Substitutions in a minibinder for the alkaline-shock protein

Our target was the alkaline-shock protein from Bacillota.

Target sequence: MSENYISCKAENGSINISEEVISAMVRTAVTEVEGVAGISNTTTGEIAELIGIKSMSKGITVQIIDDTVKVDVIILVRYGCNIVNVAREVQNSVGEVVQAVTGIEKAEINVHVSGVAFEK

Starting binder sequence: NEEEKEEKEIIIKIILRRLLILIRIFRRYINKDKKIIKKIFEKLEKAADELRKLAKEMGLPFYVEVEIYPN

Predicted complex (target, then binder):
């Protein structure tokens, strides 16, 4: 029924941003972190891509509940990189994006490392 | 076509970064100077429109609406 979006209302105007845009902003931040080889594809996501459907929010879940934002991201770490350090940098970068967009300080950023990717 | 797709993805990232900056400024000034907030909204609307058009070309379900109230 209702759309999933962030609404920033003021006396002078408002901004409404869908979760898909927020997920795209998160994706951009994640892929720019050194050591991230990519965002892990789910089986469903891979099938959708094969049939010509592409989602920039693939592998990223954003949930906004009142005063809390929860983000889950699944990443692949580049071979030879420190997985813990990469995941921490992703967590920090995503947290900064989420706070800037939503204004919500209580953000839970869960970074899941699904594997390691080799460059060829 | 692969090169064209890659270029559009780069442009979207640039627009997203611009939007993020503008939203941060908007939230900082939202309850202060009406003249400043109107200028921010003008830039926000332009960036949102650019994103909307490019997202439509790429089949992405992006939704950004910006309103500036009269008065």

The structures and outcomes described here were all predicted by a structural model, and however plausible, none was verified by measurement.

We begin with Leu19Gln, in the binder's first helix, where leucine rested on the target's Met25. With this substitution, the binder was predicted to grip far worse than the starting design, our first baseline. The model could no longer place it reliably, perhaps because a polar amide was costly to bury against a greasy methionine.

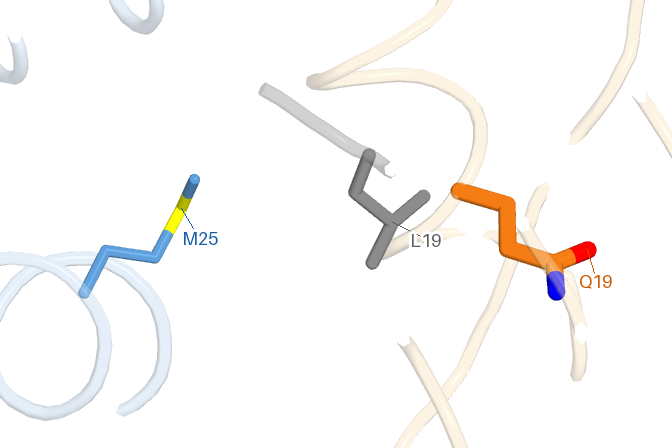
Leu19Gln is shown beside target Met25, with the old side chain gray, the new one orange and the target blue. Each close-up shows one of several predicted models, with close polar atoms joined by dashes; some don't hold up in repeat predictions, and the text doesn't count them.

Tyr63His changed a binder strand residue that touched the target's Tyr5, Asn16 and Ser18. The computed effect on binding was neutral. Histidine lost Asn16 but kept the other contacts, including backbone hydrogen bonds to Ser18, which probably mattered more than the kind of ring.

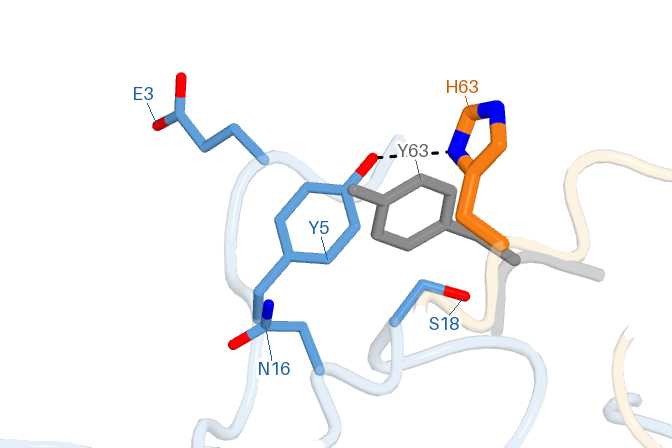
Tyr63His is shown with target Tyr5, Asn16 and Ser18.

Leu19Trp returned to the binder leucine lying against target Met25. Taken on its own, it appeared to disfavor binding in the model. Tryptophan reached target Ile15 as well as Met25, but binder Leu51 and Phe62 lost their respective contacts with target Val21 and Met56. The bulky ring may have disturbed the surrounding fit.

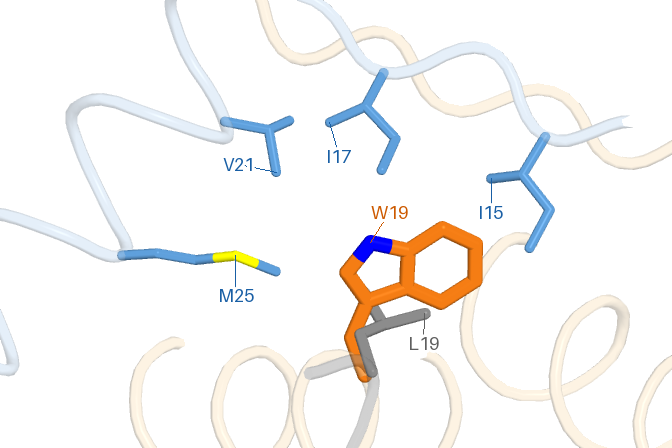
Leu19Trp is shown with target Ile15, Ile17, Val21 and Met25.

In the binder's second helix, Leu51Phe replaced a leucine that leaned on target Val21. Predicted binding went down. Phenylalanine still met Val21, but binder Leu19 came away from target Met25, suggesting that the larger side chain fitted only at a cost elsewhere.

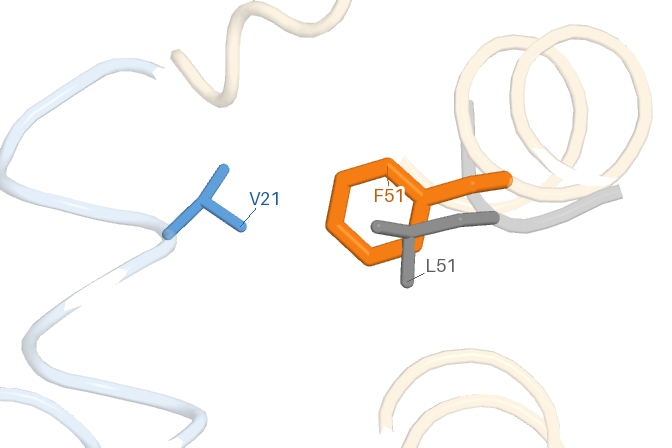
Leu51Phe is shown beside target Val21.

On the same helix, Leu44Met altered a contact with Ile15, on a target strand. For this design, predicted binding was higher, and it became the baseline. Methionine kept Ile15, while binder Phe26 gained target Lys9 and binder Phe41 gained target Ala10 and Asn12, although some contacts elsewhere loosened. Its flexible, unbranched chain may have let the binder settle more closely against this stretch of the target.

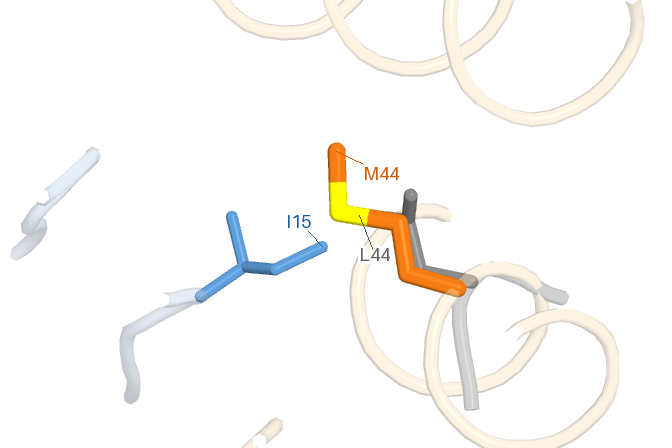
Leu44Met is shown beside target Ile15.

Phe41His changed a second-helix ring that lay across the target's Ala10, Asn12, Gly13 and Ser14. With histidine there, the binder was expected to hold less well than the new baseline. The residue made no consistent contact with the target, so covering this turn probably called for a larger, more hydrophobic face.

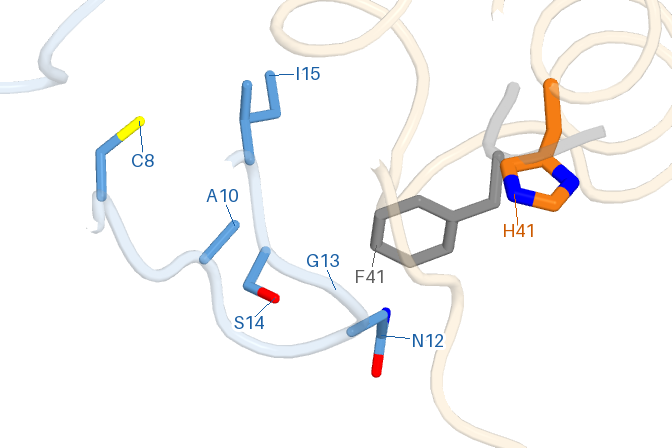
Phe41His is shown with target Ala10, Asn12, Gly13, Ser14 and their neighbors.

Next came Leu51Arg, at a binder leucine that now only grazed target Val21. Its predicted effect was strongly unfavorable for binding, and no dependable arrangement of the complex emerged. Together with the phenylalanine result, this suggested a space suited to a modest nonpolar side chain, with little tolerance for bulk or charge.

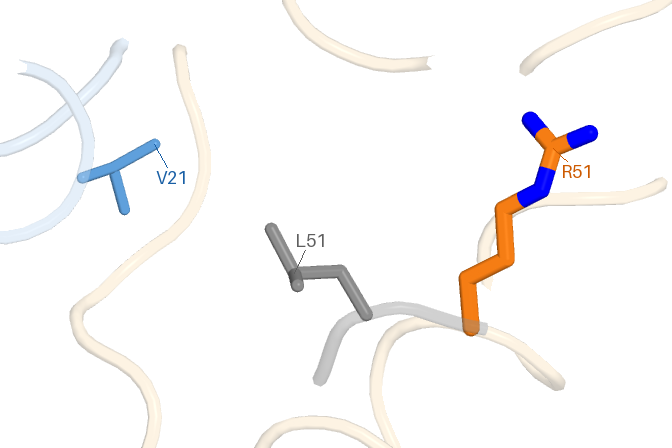
Leu51Arg is overlaid on the baseline's pose beside target Val21.

Leu19Lys replaced a binder leucine that by now just brushed target Ile15 and Met25. By itself, it appeared to weaken modelled binding severely, leaving the binder's position uncertain. Glutamine, tryptophan and lysine had all fallen short of leucine, so both size and hydrophobicity seemed to count, possibly for the binder's own core too.

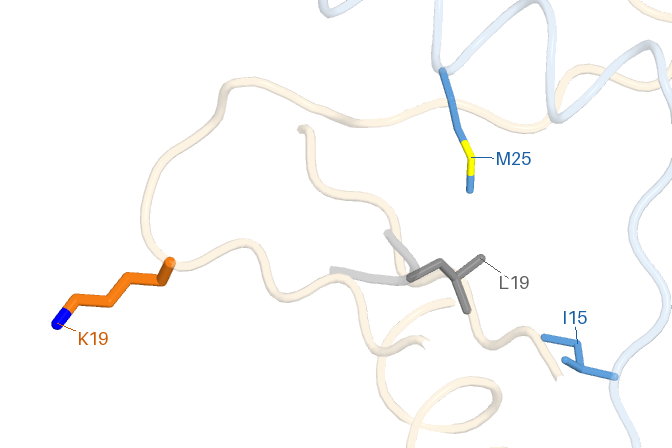
Leu19Lys is overlaid on the baseline's pose with target Ile15 and Met25.

One position along, Leu20Glu changed the binder's contact with Val97, on a target helix. Predicted binding stayed put, and so did the baseline. Glutamate still touched Val97, and binder Arg27 gained a hydrogen bond to the backbone of target Thr102. Presumably glutamate's carbon stem did the packing while its charge remained within reach of water.

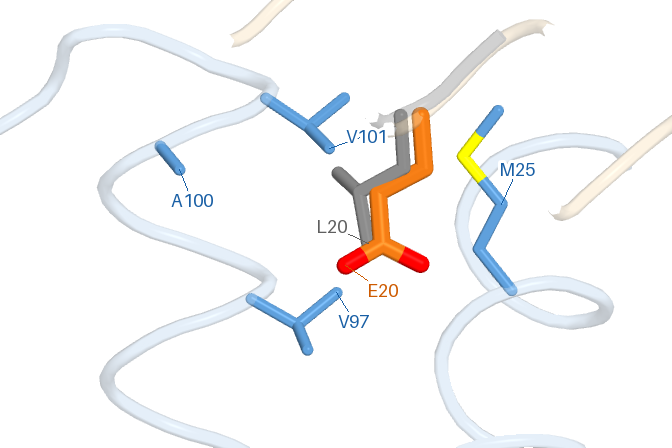
Leu20Glu is shown with target Met25, Val97, Ala100 and Val101.

Phe26Leu removed a first-helix ring that covered the target's Cys8, Lys9 and Ala10. For this design, computed binding was steady. Leucine retained only Cys8, which binder Arg27 now touched as well, so the ring's extra reach was apparently dispensable. The baseline kept its phenylalanine.

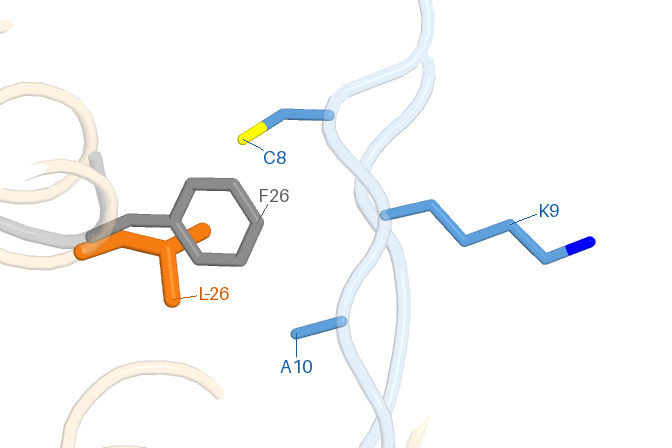
Phe26Leu is shown with target Cys8, Lys9 and Ala10.

Ile23Phe, also in the first helix, replaced an isoleucine that sat against target Ile17. With this substitution, the binder was predicted to grip better, and Phe23 joined Met44 in the baseline. The ring touched the target's Ile15 and Ile17 on a strand, and Met25, Ala100 and Val101 on its helices. It likely filled a hydrophobic hollow between them that isoleucine had only partly occupied.

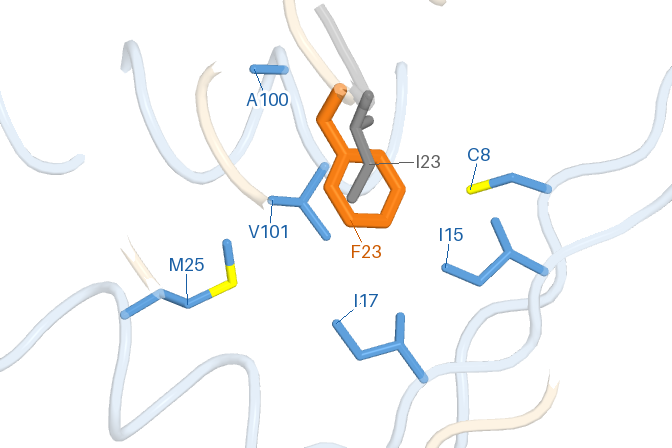
Ile23Phe is shown with target Ile15, Ile17, Met25, Ala100 and Val101.

A helical turn away, Arg27Gln changed a binder arginine that hydrogen-bonded to the backbone of target Ala100, Val101 and Thr102 and lay against Ala100 and Gly103. The modelled effect on binding was highly unfavorable, and the complex had no trustworthy geometry. The end of a helix exposes carbonyl oxygens, and shorter, neutral glutamine probably could not cap them as arginine had.

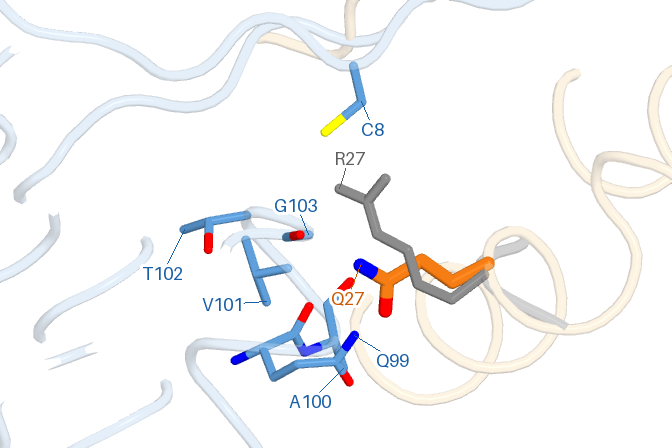
Arg27Gln is overlaid on the baseline's pose with target Ala100, Val101, Thr102 and Gly103.

Pro61His altered a binder loop where proline met target Glu20. Taken alone, it appeared neutral for predicted binding and was not kept. Histidine only skimmed target Ser18 and Glu20, which suggested that close packing here contributed little.

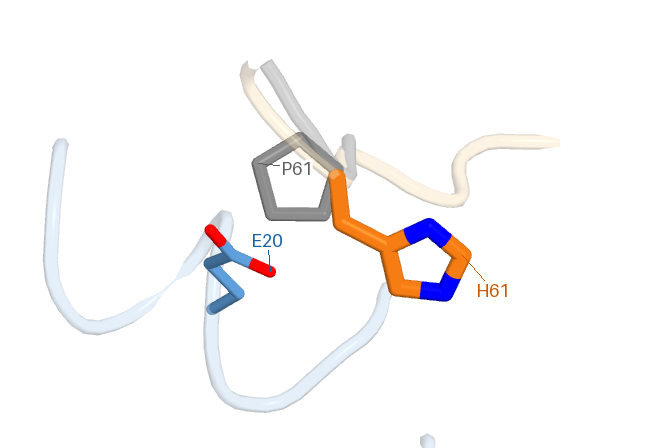
Pro61His is shown beside target Glu20.

Near the binder's tail, Tyr69Leu replaced a tyrosine that touched target Asn12 and Gly13 and shared a backbone hydrogen bond with Asn12. Computed binding stayed about where it was. Leucine lost Gly13 but preserved both the packing and the bond with Asn12, so the backbone probably did much of the work.

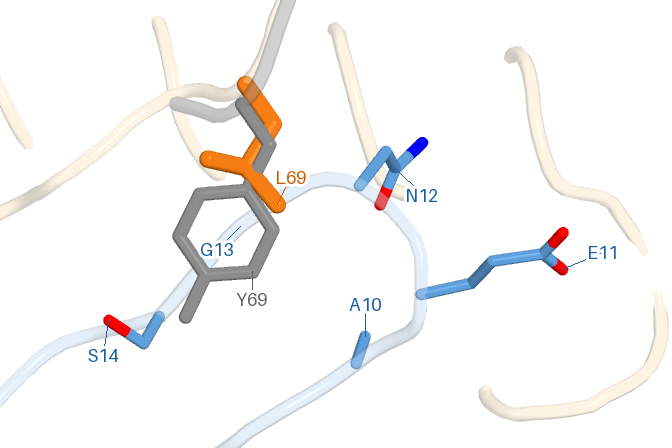
Tyr69Leu is shown with target Ala10 through Ser14.

Lys34Arg changed a second-helix lysine that formed a salt bridge with target Glu11 and a hydrogen bond from its backbone to target Asn12. For this design, expected binding held level. Arginine maintained both interactions, and either positive side chain seemed to serve.

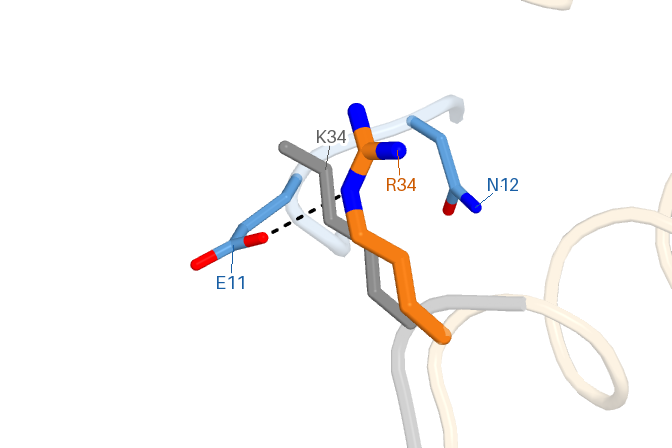
Lys34Arg is shown with target Glu11 and Asn12.

Back in the first helix, Leu16Phe replaced a leucine resting on target Ala24 and Met25. With phenylalanine, the modelled grip was about the same. The ring kept both partners while other contacts shifted, with binder Leu20, for instance, losing target Met25. There was apparently room for a ring but no net reward.

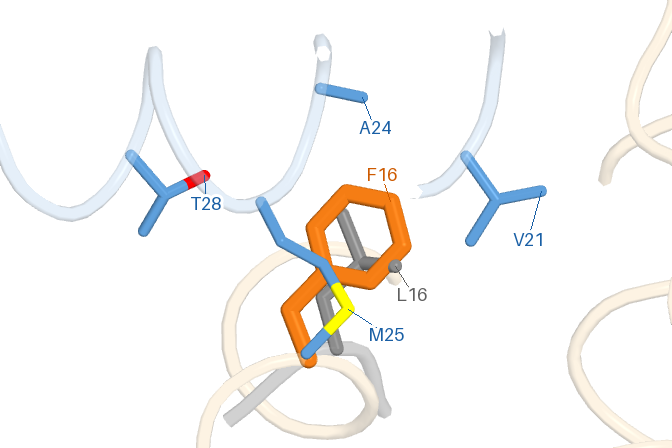
Leu16Phe is shown with target Val21, Ala24, Met25 and Thr28.

On the binder's strand, Ile68Gln changed a residue with only glancing contact to target Asn12 and Gly13. The predicted effect on binding was neutral. Glutamine touched them just as lightly, which was probably why its polarity mattered little.

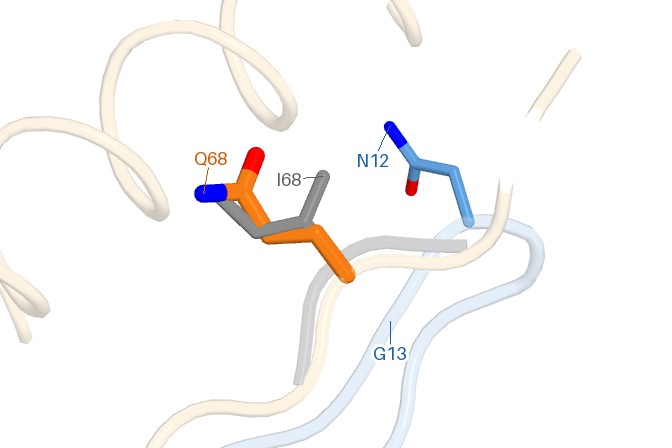
Ile68Gln is shown with target Asn12 and Gly13.

Ile21Ser replaced a first-helix isoleucine that had no lasting contact with the target. On its own, it appeared to leave computed binding unchanged, and the baseline stood. Serine likewise stayed clear, while binder Leu19 took over from Leu20 against target Met25. The position presumably faced away from the interface.

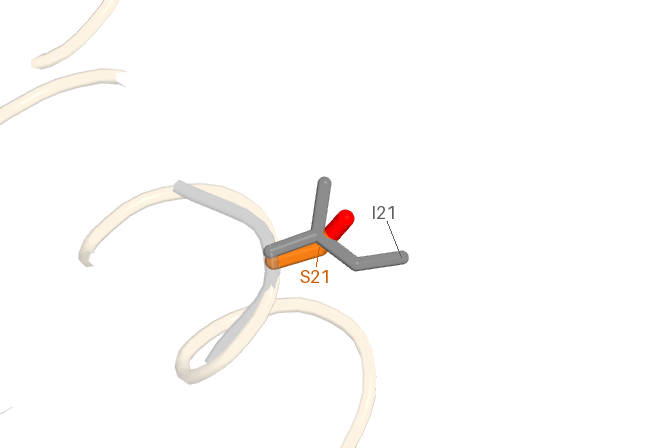
Ile21Ser is shown with no target residue near enough to be drawn.

The best design overall therefore carried Ile23Phe/Leu44Met. It was predicted to bind far better than the starting design, with a confidently modelled interface.

Final binder sequence: NEEEKEEKEIIIKIILRRLLILFRIFRRYINKDKKIIKKIFEKMEKAADELRKLAKEMGLPFYVEVEIYPN

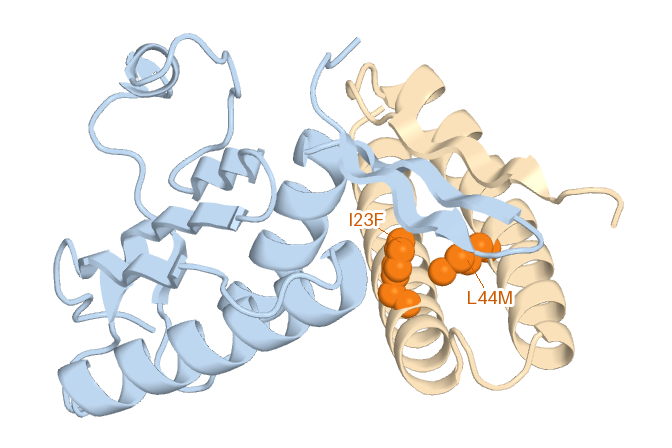
The whole final complex is shown with the target pale blue, the binder pale orange and the Ile23Phe/Leu44Met side chains as orange spheres.

So what did this target want from a binder? The predictions favored a well-fitted hydrophobic center: phenylalanine at binder position 23 between the target's strand and helices, methionine at 44 against target Ile15, and phenylalanine at 41 over the turn around target Asn12. They favored arginine at 27, bonding to the target backbone from Ala100 to Thr102. The best design also paired the backbone of binder residues 63, 65, 67 and 69 with target Ser18, Asn16, Ser14 and Asn12.

Binder positions 16, 20, 21, 26, 34, 61, 63, 68 and 69 each tolerated the one alternative tried. The predictions argued against trading binder Arg27 for glutamine or Phe41 for histidine, against bulk or positive charge at 19 and 51, and against a polar amide at 19. At those two positions they favored leucine, even where it scarcely met the target.